# Fitting an antibody Fv to a DUF4377 domain

A surface that mixes greasy and charged side chains poses an awkward chemical problem: a binder has to cover the nonpolar parts without stranding polar groups away from water. The site considered here, on a bacterial DUF4377 domain-containing protein, was such a surface, with valines and aromatic rings set among lysines, glutamates and hydroxyl groups on strands and loops.

Target sequence: MKYLALLALLSSSAFAGGIDSDCTLNGKKLYGKVQVVTSFADFKVEEVHSFPDLKVEKKSSFADDCGEWEFVDSFPDFTIEYVTSFPDFKVEFVSSFPGLP

Starting Fv: VH: QVQLQESGPGLVKPSQTLSLTCSFSGFSLTEAYMGVGWIRQPSGKGLEWLAHIDWEDEKTYNPSLKSRLTISKDTSKNQVSLKITSVTAADTAVYFCARLDIVLARFDDWGQGTLVTVSS VL: DIQMTQSTSSLSASVGDRVTITCRASQDVDKKLSWYQQKPGKAVKLLIYYAHLLASGVPSRFSGSGSGTDYTLTISSLQQEDFATYFCLQMNSNPRTFGQGTKLEIK

In silico complex, binder last:
Amino acid sequence: MKYLALLALLSSSAFAGGIDSDCTLNGKKLYGKVQVVTSFADFKVEEVHSFPDLKVEKKSSFADDCGEWEFVDSFPDFTIEYVTSFPDFKVEFVSSFPGLP
Amino acid sequence: QVQLQESGPGLVKPSQTLSLTCSFSGFSLTEAYMGVGWIRQPSGKGLEWLAHIDWEDEKTYNPSLKSRLTISKDTSKNQVSLKITSVTAADTAVYFCARLDIVLARFDDWGQGTLVTVSS
Amino acid sequence: DIQMTQSTSSLSASVGDRVTITCRASQDVDKKLSWYQQKPGKAVKLLIYYAHLLASGVPSRFSGSGSGTDYTLTISSLQQEDFATYFCLQMNSNPRTFGQGTKLEIK
Repeated sequence: MKYLALLALLSSSAFAGGIDSDCTLNGKKLYGKVQVVTSFADFKVEEVHSFPDLKVEKKSSFADDCGEWEFVDSFPDFTIEYVTSFPDFKVEFVSSFPGLP
Repeated sequence: QVQLQESGPGLVKPSQTLSLTCSFSGFSLTEAYMGVGWIRQPSGKGLEWLAHIDWEDEKTYNPSLKSRLTISKDTSKNQVSLKITSVTAADTAVYFCARLDIVLARFDDWGQGTLVTVSS
Repeated sequence: DIQMTQSTSSLSASVGDRVTITCRASQDVDKKLSWYQQKPGKAVKLLIYYAHLLASGVPSRFSGSGSGTDYTLTISSLQQEDFATYFCLQMNSNPRTFGQGTKLEIK
């Protein structure tokens, strides 16, 4: 009971877990069609230039693998909101080799 | 390191065509959601956005000037050009090019600007 | 067209002061508002994007806020190097439009 509760807390914690090894967070794959919103996003994201939680390649199509994001105006797979503090995860935009660091 | 530099004729006579070139390094217009924009500033006045061009060759112009403006790119040379036809003294300004990030809605790196004077 | 109004064209302040510069849009710009610093002889520098996000390498004394039509740039403790002209830019719609600028001068 104690070990299951501790493991569940660690695996679900925004501080400890971050992005799962299968490139998911809160049951959402962190690739595909992404819409930027100004409130009520699925994720709060901080852009960084070092030590990211996810390396993201901006794609115009075929965003099919971890960290490949196609930005859309409607019908996204998930939404993000840019923040300066307390993000759900930190993103570095890269030109190649997206994914988990 | 992102760098942009404007080049232009310095002096242009009224009614002629003004041609500007932005040469840049540290990024490419093959990168999705990247672009280059042109902004000008008449002496002692504010900034005026003129046009921008993006990685898909989509061109966006200031509607008040659209009939006189042509923007184009040469992706292999990392260059963006702007032409302004039928210039008048009102076109005298410092001309800047700047890198546009469409996703982040910002002009994040600017050239130093080049002065163009329209005078007889 | 969305008109961006910086009602104060010139502002005098001393080193150490808290300074607020305002920018008002004629229509909602959905936080697609950025702030720029211009000094003579230097390239224009991005300070703030998406109304409140600090650009890379910009000191933390700079902050932005606002939503809808009303936006502010704040310098929490003015430094000597902060004397410059400040412009807002909306990128919500075409044409992209700048405010007229606010010149911050030493007093």

Nothing was measured at the bench; all structures and outcomes came from computational prediction. Antibody residues carry H: or L: for the heavy or light chain and are numbered sequentially along each, while target residues have no prefix. A script chose the mutations, and each design was built on and compared with the working design, the best up to that point. The starting Fv had no reliably modelled binding position.

## Loops of both chains

Design 1 combined Y to D at position H:33 in CDR-H1, D to Q at L:30 in CDR-L1 and L to F at L:53 in CDR-L2. This variant was predicted to bind less tightly than the start. Neither had a dependable placement on the target, so there were no contacts to explain the difference, and the start was retained.

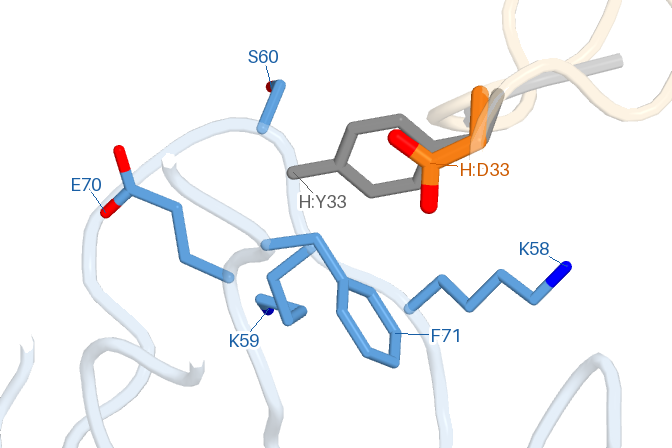
Y to D at H:33 near target K58, K59 and F71, with the old side chain gray, the new one orange and target residues blue. Only one of the repeated predictions is pictured each time, with dashes for its possible hydrogen bonds; a bond that most other predictions lack is treated as absent in the text.

Design 2 paired V to T at position H:103 in CDR-H3 with S to M at L:56 in CDR-L2. In the model, it looked like an improvement. A well-defined complex appeared, with H:T103 hydrogen bonding to K58 and resting against K58 and F71, while L:M56 lay against H49. Threonine keeps valine's branched shape but adds a hydroxyl, which plausibly suited a spot where a lysine adjoined an aromatic ring. The credit could not be divided between the mutations, and both entered the working design.

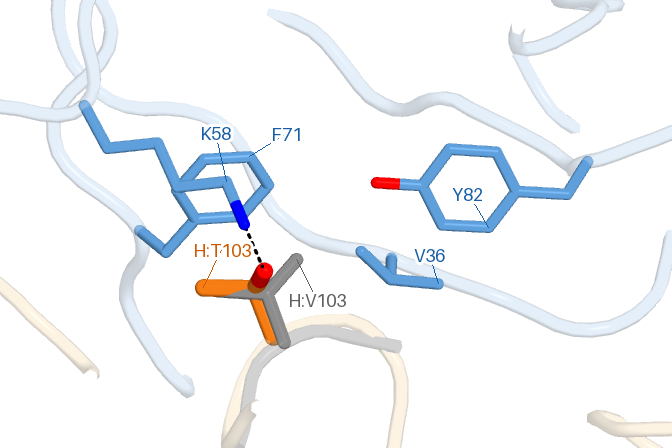
V to T at H:103, with target V36, K58, F71 and Y82.

## CDR-H1 and the K58–F71 patch

Design 3 changed Y to N at position H:33 and K to R at L:31 in CDR-L1. The computed outcome was a steep decline in binding. H:Y33 had nestled against K58, K59 and F71 and hydrogen bonded to the backbone of K59 and F71, while L:K31 had touched T38. The variant could no longer be placed with confidence. Asparagine can hydrogen bond, but probably lacked the reach and broad face of tyrosine.

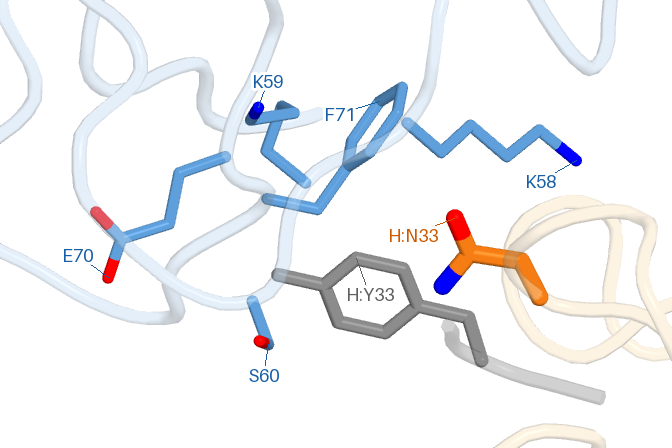
Y to N at H:33, with target K58, K59 and F71.

Design 4 carried Y to S at position H:33 and Y to R at L:50 in CDR-L2. Scoring suggested much poorer binding, and again no settled complex emerged. Serine kept a hydroxyl but had no ring to hold it out toward the target backbone. Arginine put a charge where L:Y50 had covered V36, T38 and Y82, a largely nonpolar patch. Either loss could have been responsible.

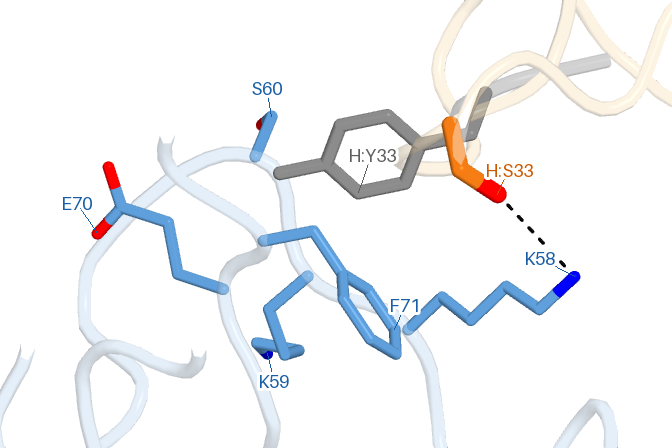
Y to S at H:33, with target K58, K59, S60 and F71.

Design 5 made A to G at position H:32 and Y to F at H:33, both in CDR-H1. The pair was expected to bind less tightly than the working design, and its placement was uncertain. Glycine removed the methyl that had touched K59, and phenylalanine lacked the tyrosine hydroxyl. The drop was smaller than with asparagine or serine, hinting that ring and hydroxyl both contributed, although the accompanying mutations differed.

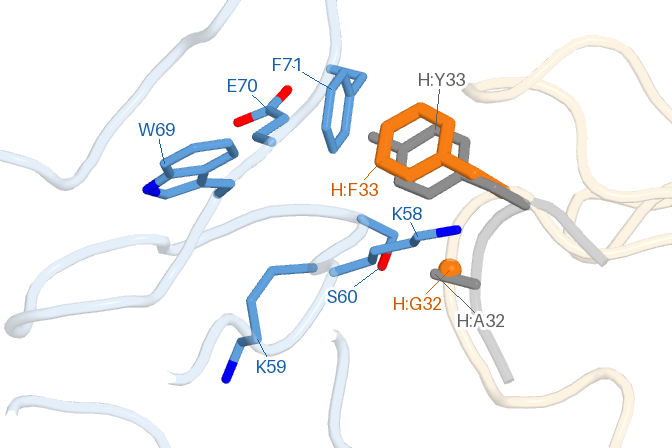
Y to F at H:33 and A to G at H:32, with target K58, K59, S60 and F71.

Design 6 brought together A to V at position H:32, Y to G at H:33 and L to F at H:104 in CDR-H3. Frankly, the prediction looked like a long step backward, with no trustworthy complex. Glycine stripped away the whole H:33 side chain, and bulkier residues replaced H:A32 beside K59 and H:L104 beside Y82. The missing tyrosine was the obvious suspect, but crowding was also possible. Design 2 remained the working design.

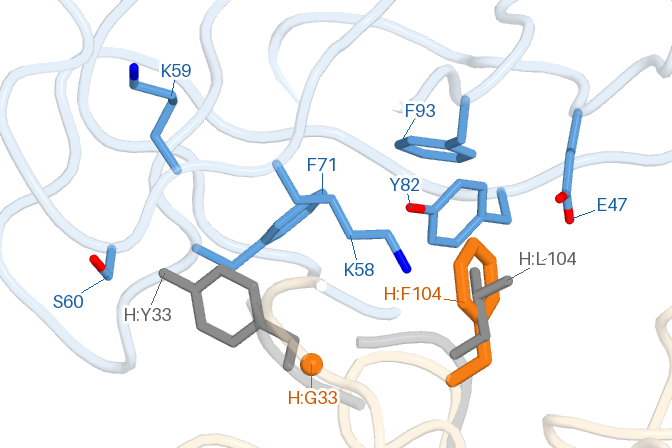
L to F at H:104 and Y to G at H:33, with target K58, K59, F71 and Y82.

## The light chain along T38, H49 and Y82–T84

Design 7 made a single change, H to L at position L:52 in CDR-L2. The predicted result was better binding. Histidine had hydrogen bonded to the backbone of Y82, whereas leucine settled against V83 and T84. Covering the nonpolar parts of that loop was apparently worth more than the polar bond, and L:L52 was carried forward.

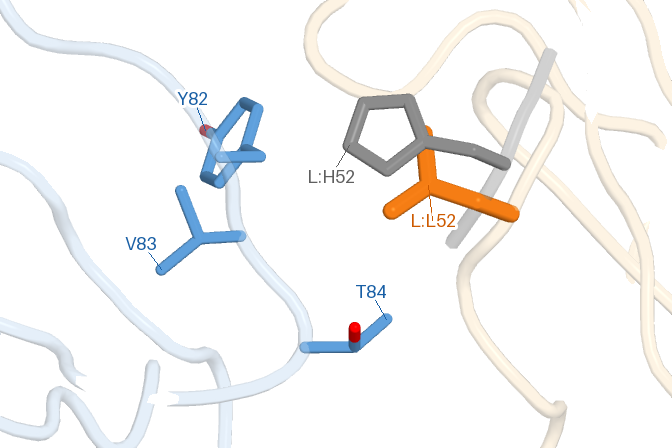
H to L at L:52, with target Y82, V83 and T84.

Design 8 combined T to I at position H:103, D to R at L:30 and Y to F at L:50. The calculation pointed to poorer binding, so it was dropped. Isoleucine still lay against K58 and F71 but could not hydrogen bond to K58. L:R30 only grazed T38, to which the aspartate had hydrogen bonded, while L:F50 kept the contacts with V36 and Y82. A lost polar interaction seemed the likely cost, though none was isolated.

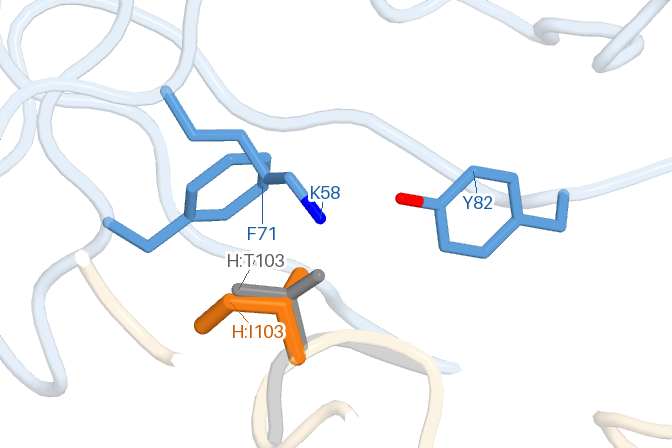
T to I at H:103, with target K58, F71 and Y82.

Design 9 was M to Y at position L:56. Taken alone, this mutation was predicted to leave binding about as tight as before. Tyrosine leaned on H49 just as methionine had, suggesting that either large side chain would serve. Methionine stayed.

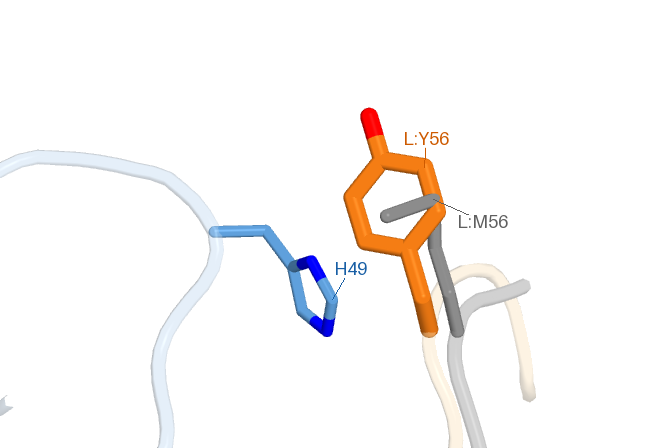
M to Y at L:56, with target H49.

Design 10 was D to E at position L:30. In the model, it looked like a wash. The longer acid gave up the hydrogen bond to T38 and merely brushed it, so that bond was probably worth little, which also shifted suspicion in design 8 toward H:103. The mutation was not adopted here.

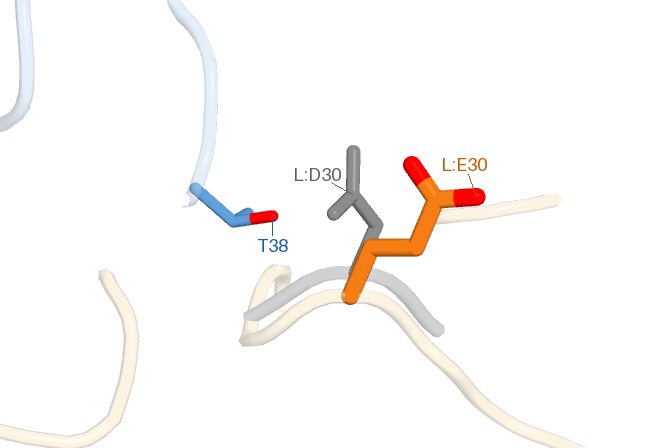
D to E at L:30, with target T38.

Design 11 introduced A to H at position H:32, D to Y at L:30 and L to M at L:53. The computed outcome was essentially no change. H:A32 by then touched S60; histidine added K59 and hydrogen bonded to the backbone of K58 and S60. L:Y30 scarcely reached T38, and L:M53 kept Y82 and V83 while exchanging T84 for E46 and E47. The new contacts brought no net benefit, and design 7 stood.

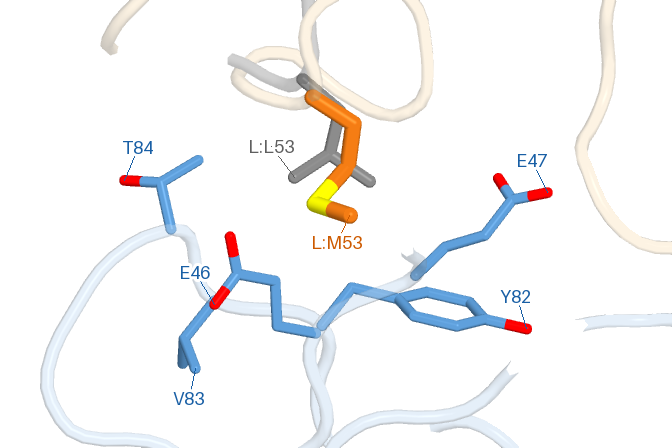
L to M at L:53, with target E46, E47, Y82, V83 and T84.

Design 12 combined D to E at position L:30, Y to G at L:49 in the framework just before CDR-L2, and A to P at L:55 within that loop. Scoring suggested much better binding. Glycine lost the tyrosine's hydrogen bond to E47, L:P55 came into light contact with H49, and L:E30 again only skimmed T38. Elsewhere, the backbones of L:L54 and L:M56 gained hydrogen bonds to H49 and L:L52 reached Y82, while H:R106 lost its salt bridge to E47 and L:L53 left T84.

Since L:E30 had been neutral alone, the gain probably came from the other mutations. Removing a bulky ring and stiffening the loop may have let CDR-L2 seat more closely. All three were carried forward.

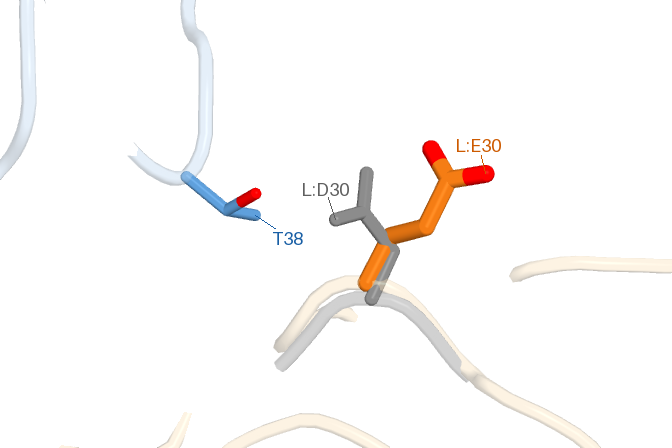
D to E at L:30, with target T38.

## CDR-H1 and CDR-L2 across the site

Design 13 carried A to V at position H:32, Y to E at H:33 and M to S at L:56. This variant was expected to bind far less tightly and was discarded. H:E33 touched only K58, losing the tyrosine's backbone hydrogen bonds and its contacts with K59 and F71. H:V32 spread from S60 onto K58 and K59, and L:S56 preserved the interactions with H49. The H:R106 salt bridge to E47 returned, while L:L52 slipped off Y82. Even beside lysines, an acid seemed a poor substitute for the ring.

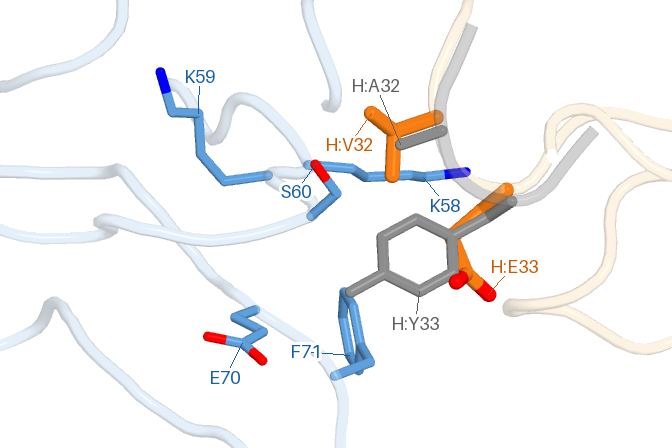
Y to E at H:33 and A to V at H:32, with target K58, K59, S60 and F71.

Design 14 was L to V at position L:52. The modelled mutant looked like a step backward. Leucine had spanned Y82, V83 and T84, but valine reached only T84, and a new salt bridge from L:K31 to E81 did not compensate. The position evidently needed length as well as hydrophobicity, so leucine stayed.

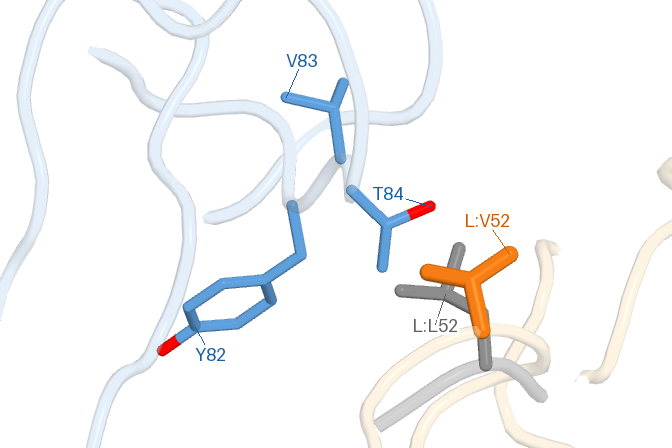
L to V at L:52, with target Y82, V83 and T84.

## The heavy-chain loops and CDR-L2

Design 15 changed T to V at position H:60 in CDR-H2, with L to M at H:104 and A to P at H:105 in CDR-H3. The predicted outcome was an improvement. Neither H:60 nor H:105 engaged the target steadily before or after, and H:M104 traded leucine's packing against Y82 for glancing contacts with E47, K58, Y82 and F93. The contacts did not explain the gain, although proline may have steadied the loop. This became the working design.

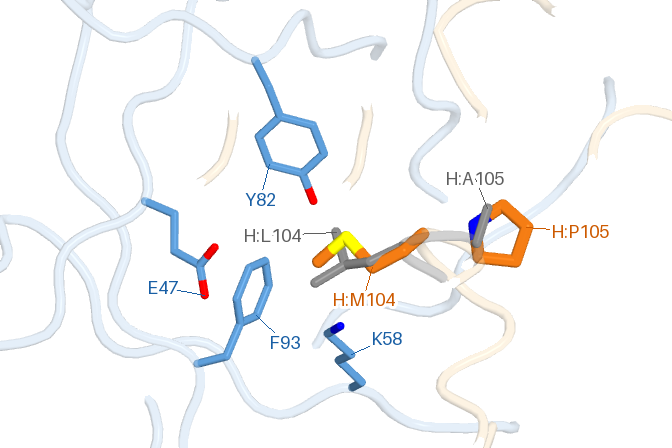
L to M at H:104 and A to P at H:105, with target E47, K58, Y82 and F93.

Design 16 paired W to H at position H:55 in CDR-H2 with T to Y at H:103. The calculation indicated much poorer binding. The smaller H:H55 hardly met S60, against which tryptophan had rested. H:Y103 kept F71, reached V36 and hydrogen bonded to the backbone of V72, but abandoned K58, and H:Y33 also lost touch with S60. As with isoleucine, losing the threonine's bond to K58 may have hurt, and neither mutation was kept.

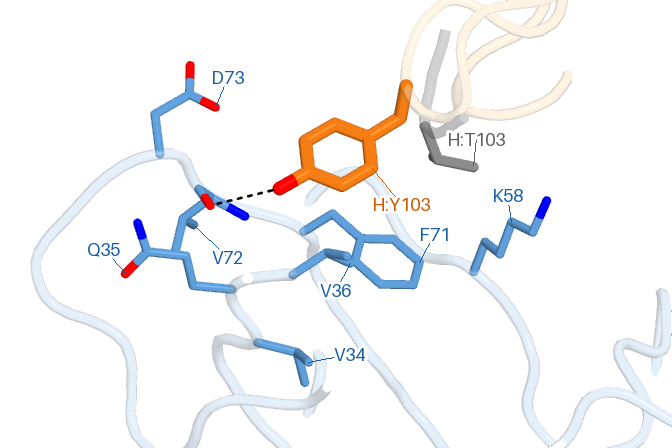
T to Y at H:103, with target V36, K58, F71 and V72.

Design 17 made Y to K at position H:33 and L to I at L:53. The variant was predicted to bind far less tightly and had no reliable placement. L:L53 had lain against Y82, and H:Y33 against K58, K59, S60 and F71. Lysine removed the ring and would have brought positive charge toward the target's lysines, probably the more damaging change. It too was set aside.

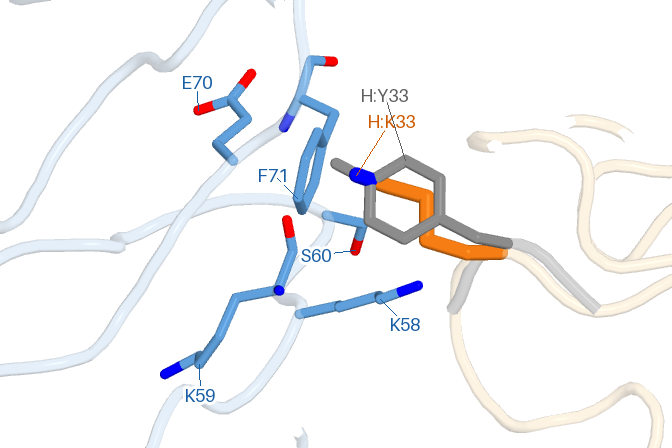
Y to K at H:33, with the variant laid onto the earlier design's pose near target K58, K59, S60 and F71.

## What the target asked of a binder

Design 15 was the best overall, with a confidently modelled interface and far better predicted binding than the start. It carried H:V60, H:T103, H:M104 and H:P105, together with L:E30, L:G49, L:L52, L:P55 and L:M56.

Final sequence: VH: QVQLQESGPGLVKPSQTLSLTCSFSGFSLTEAYMGVGWIRQPSGKGLEWLAHIDWEDEKVYNPSLKSRLTISKDTSKNQVSLKITSVTAADTAVYFCARLDITMPRFDDWGQGTLVTVSS VL: DIQMTQSTSSLSASVGDRVTITCRASQDVEKKLSWYQQKPGKAVKLLIGYALLLPMGVPSRFSGSGSGTDYTLTISSLQQEDFATYFCLQMNSNPRTFGQGTKLEIK

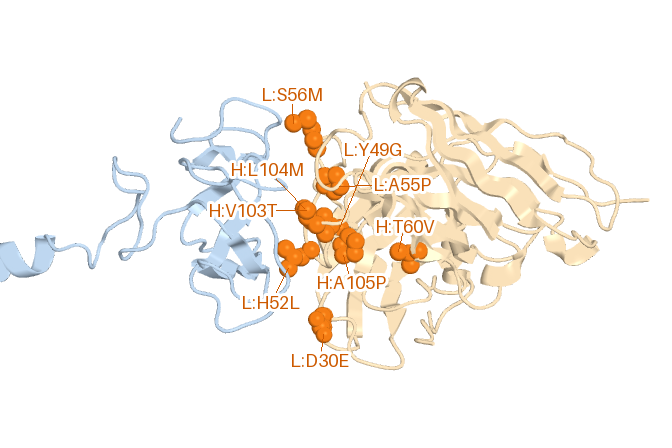
The whole final complex, with the target pale blue, the binder pale orange and side chains that differ from the start as orange spheres.

Around K58–S60 and F71, the predictions favored tyrosine at H:33, offering a ring for packing and a hydroxyl for the target backbone. Every design replacing it fared worse, though none changed it alone. They also favored a small hydroxyl-bearing residue at H:103, with H:D101 forming a salt bridge to K58 and H:W55 and H:A32 against S60.

On the light chain, they favored an aromatic at L:50 over V36 and Y82, leucine at L:52 along Y82–T84, and L:L53 beside Y82. Glycine at L:49 with proline at L:55 accompanied backbone bonding from L:54 and L:56 to H49. L:K31 rested against T38, while L:30 and the L:56 side chain appeared tolerant.

The predictions argued against small or charged residues at H:33, bulkier replacements at H:103, and shortening L:52. They also gave no reason to chase salt bridges or hydrogen bonds at the expense of close packing.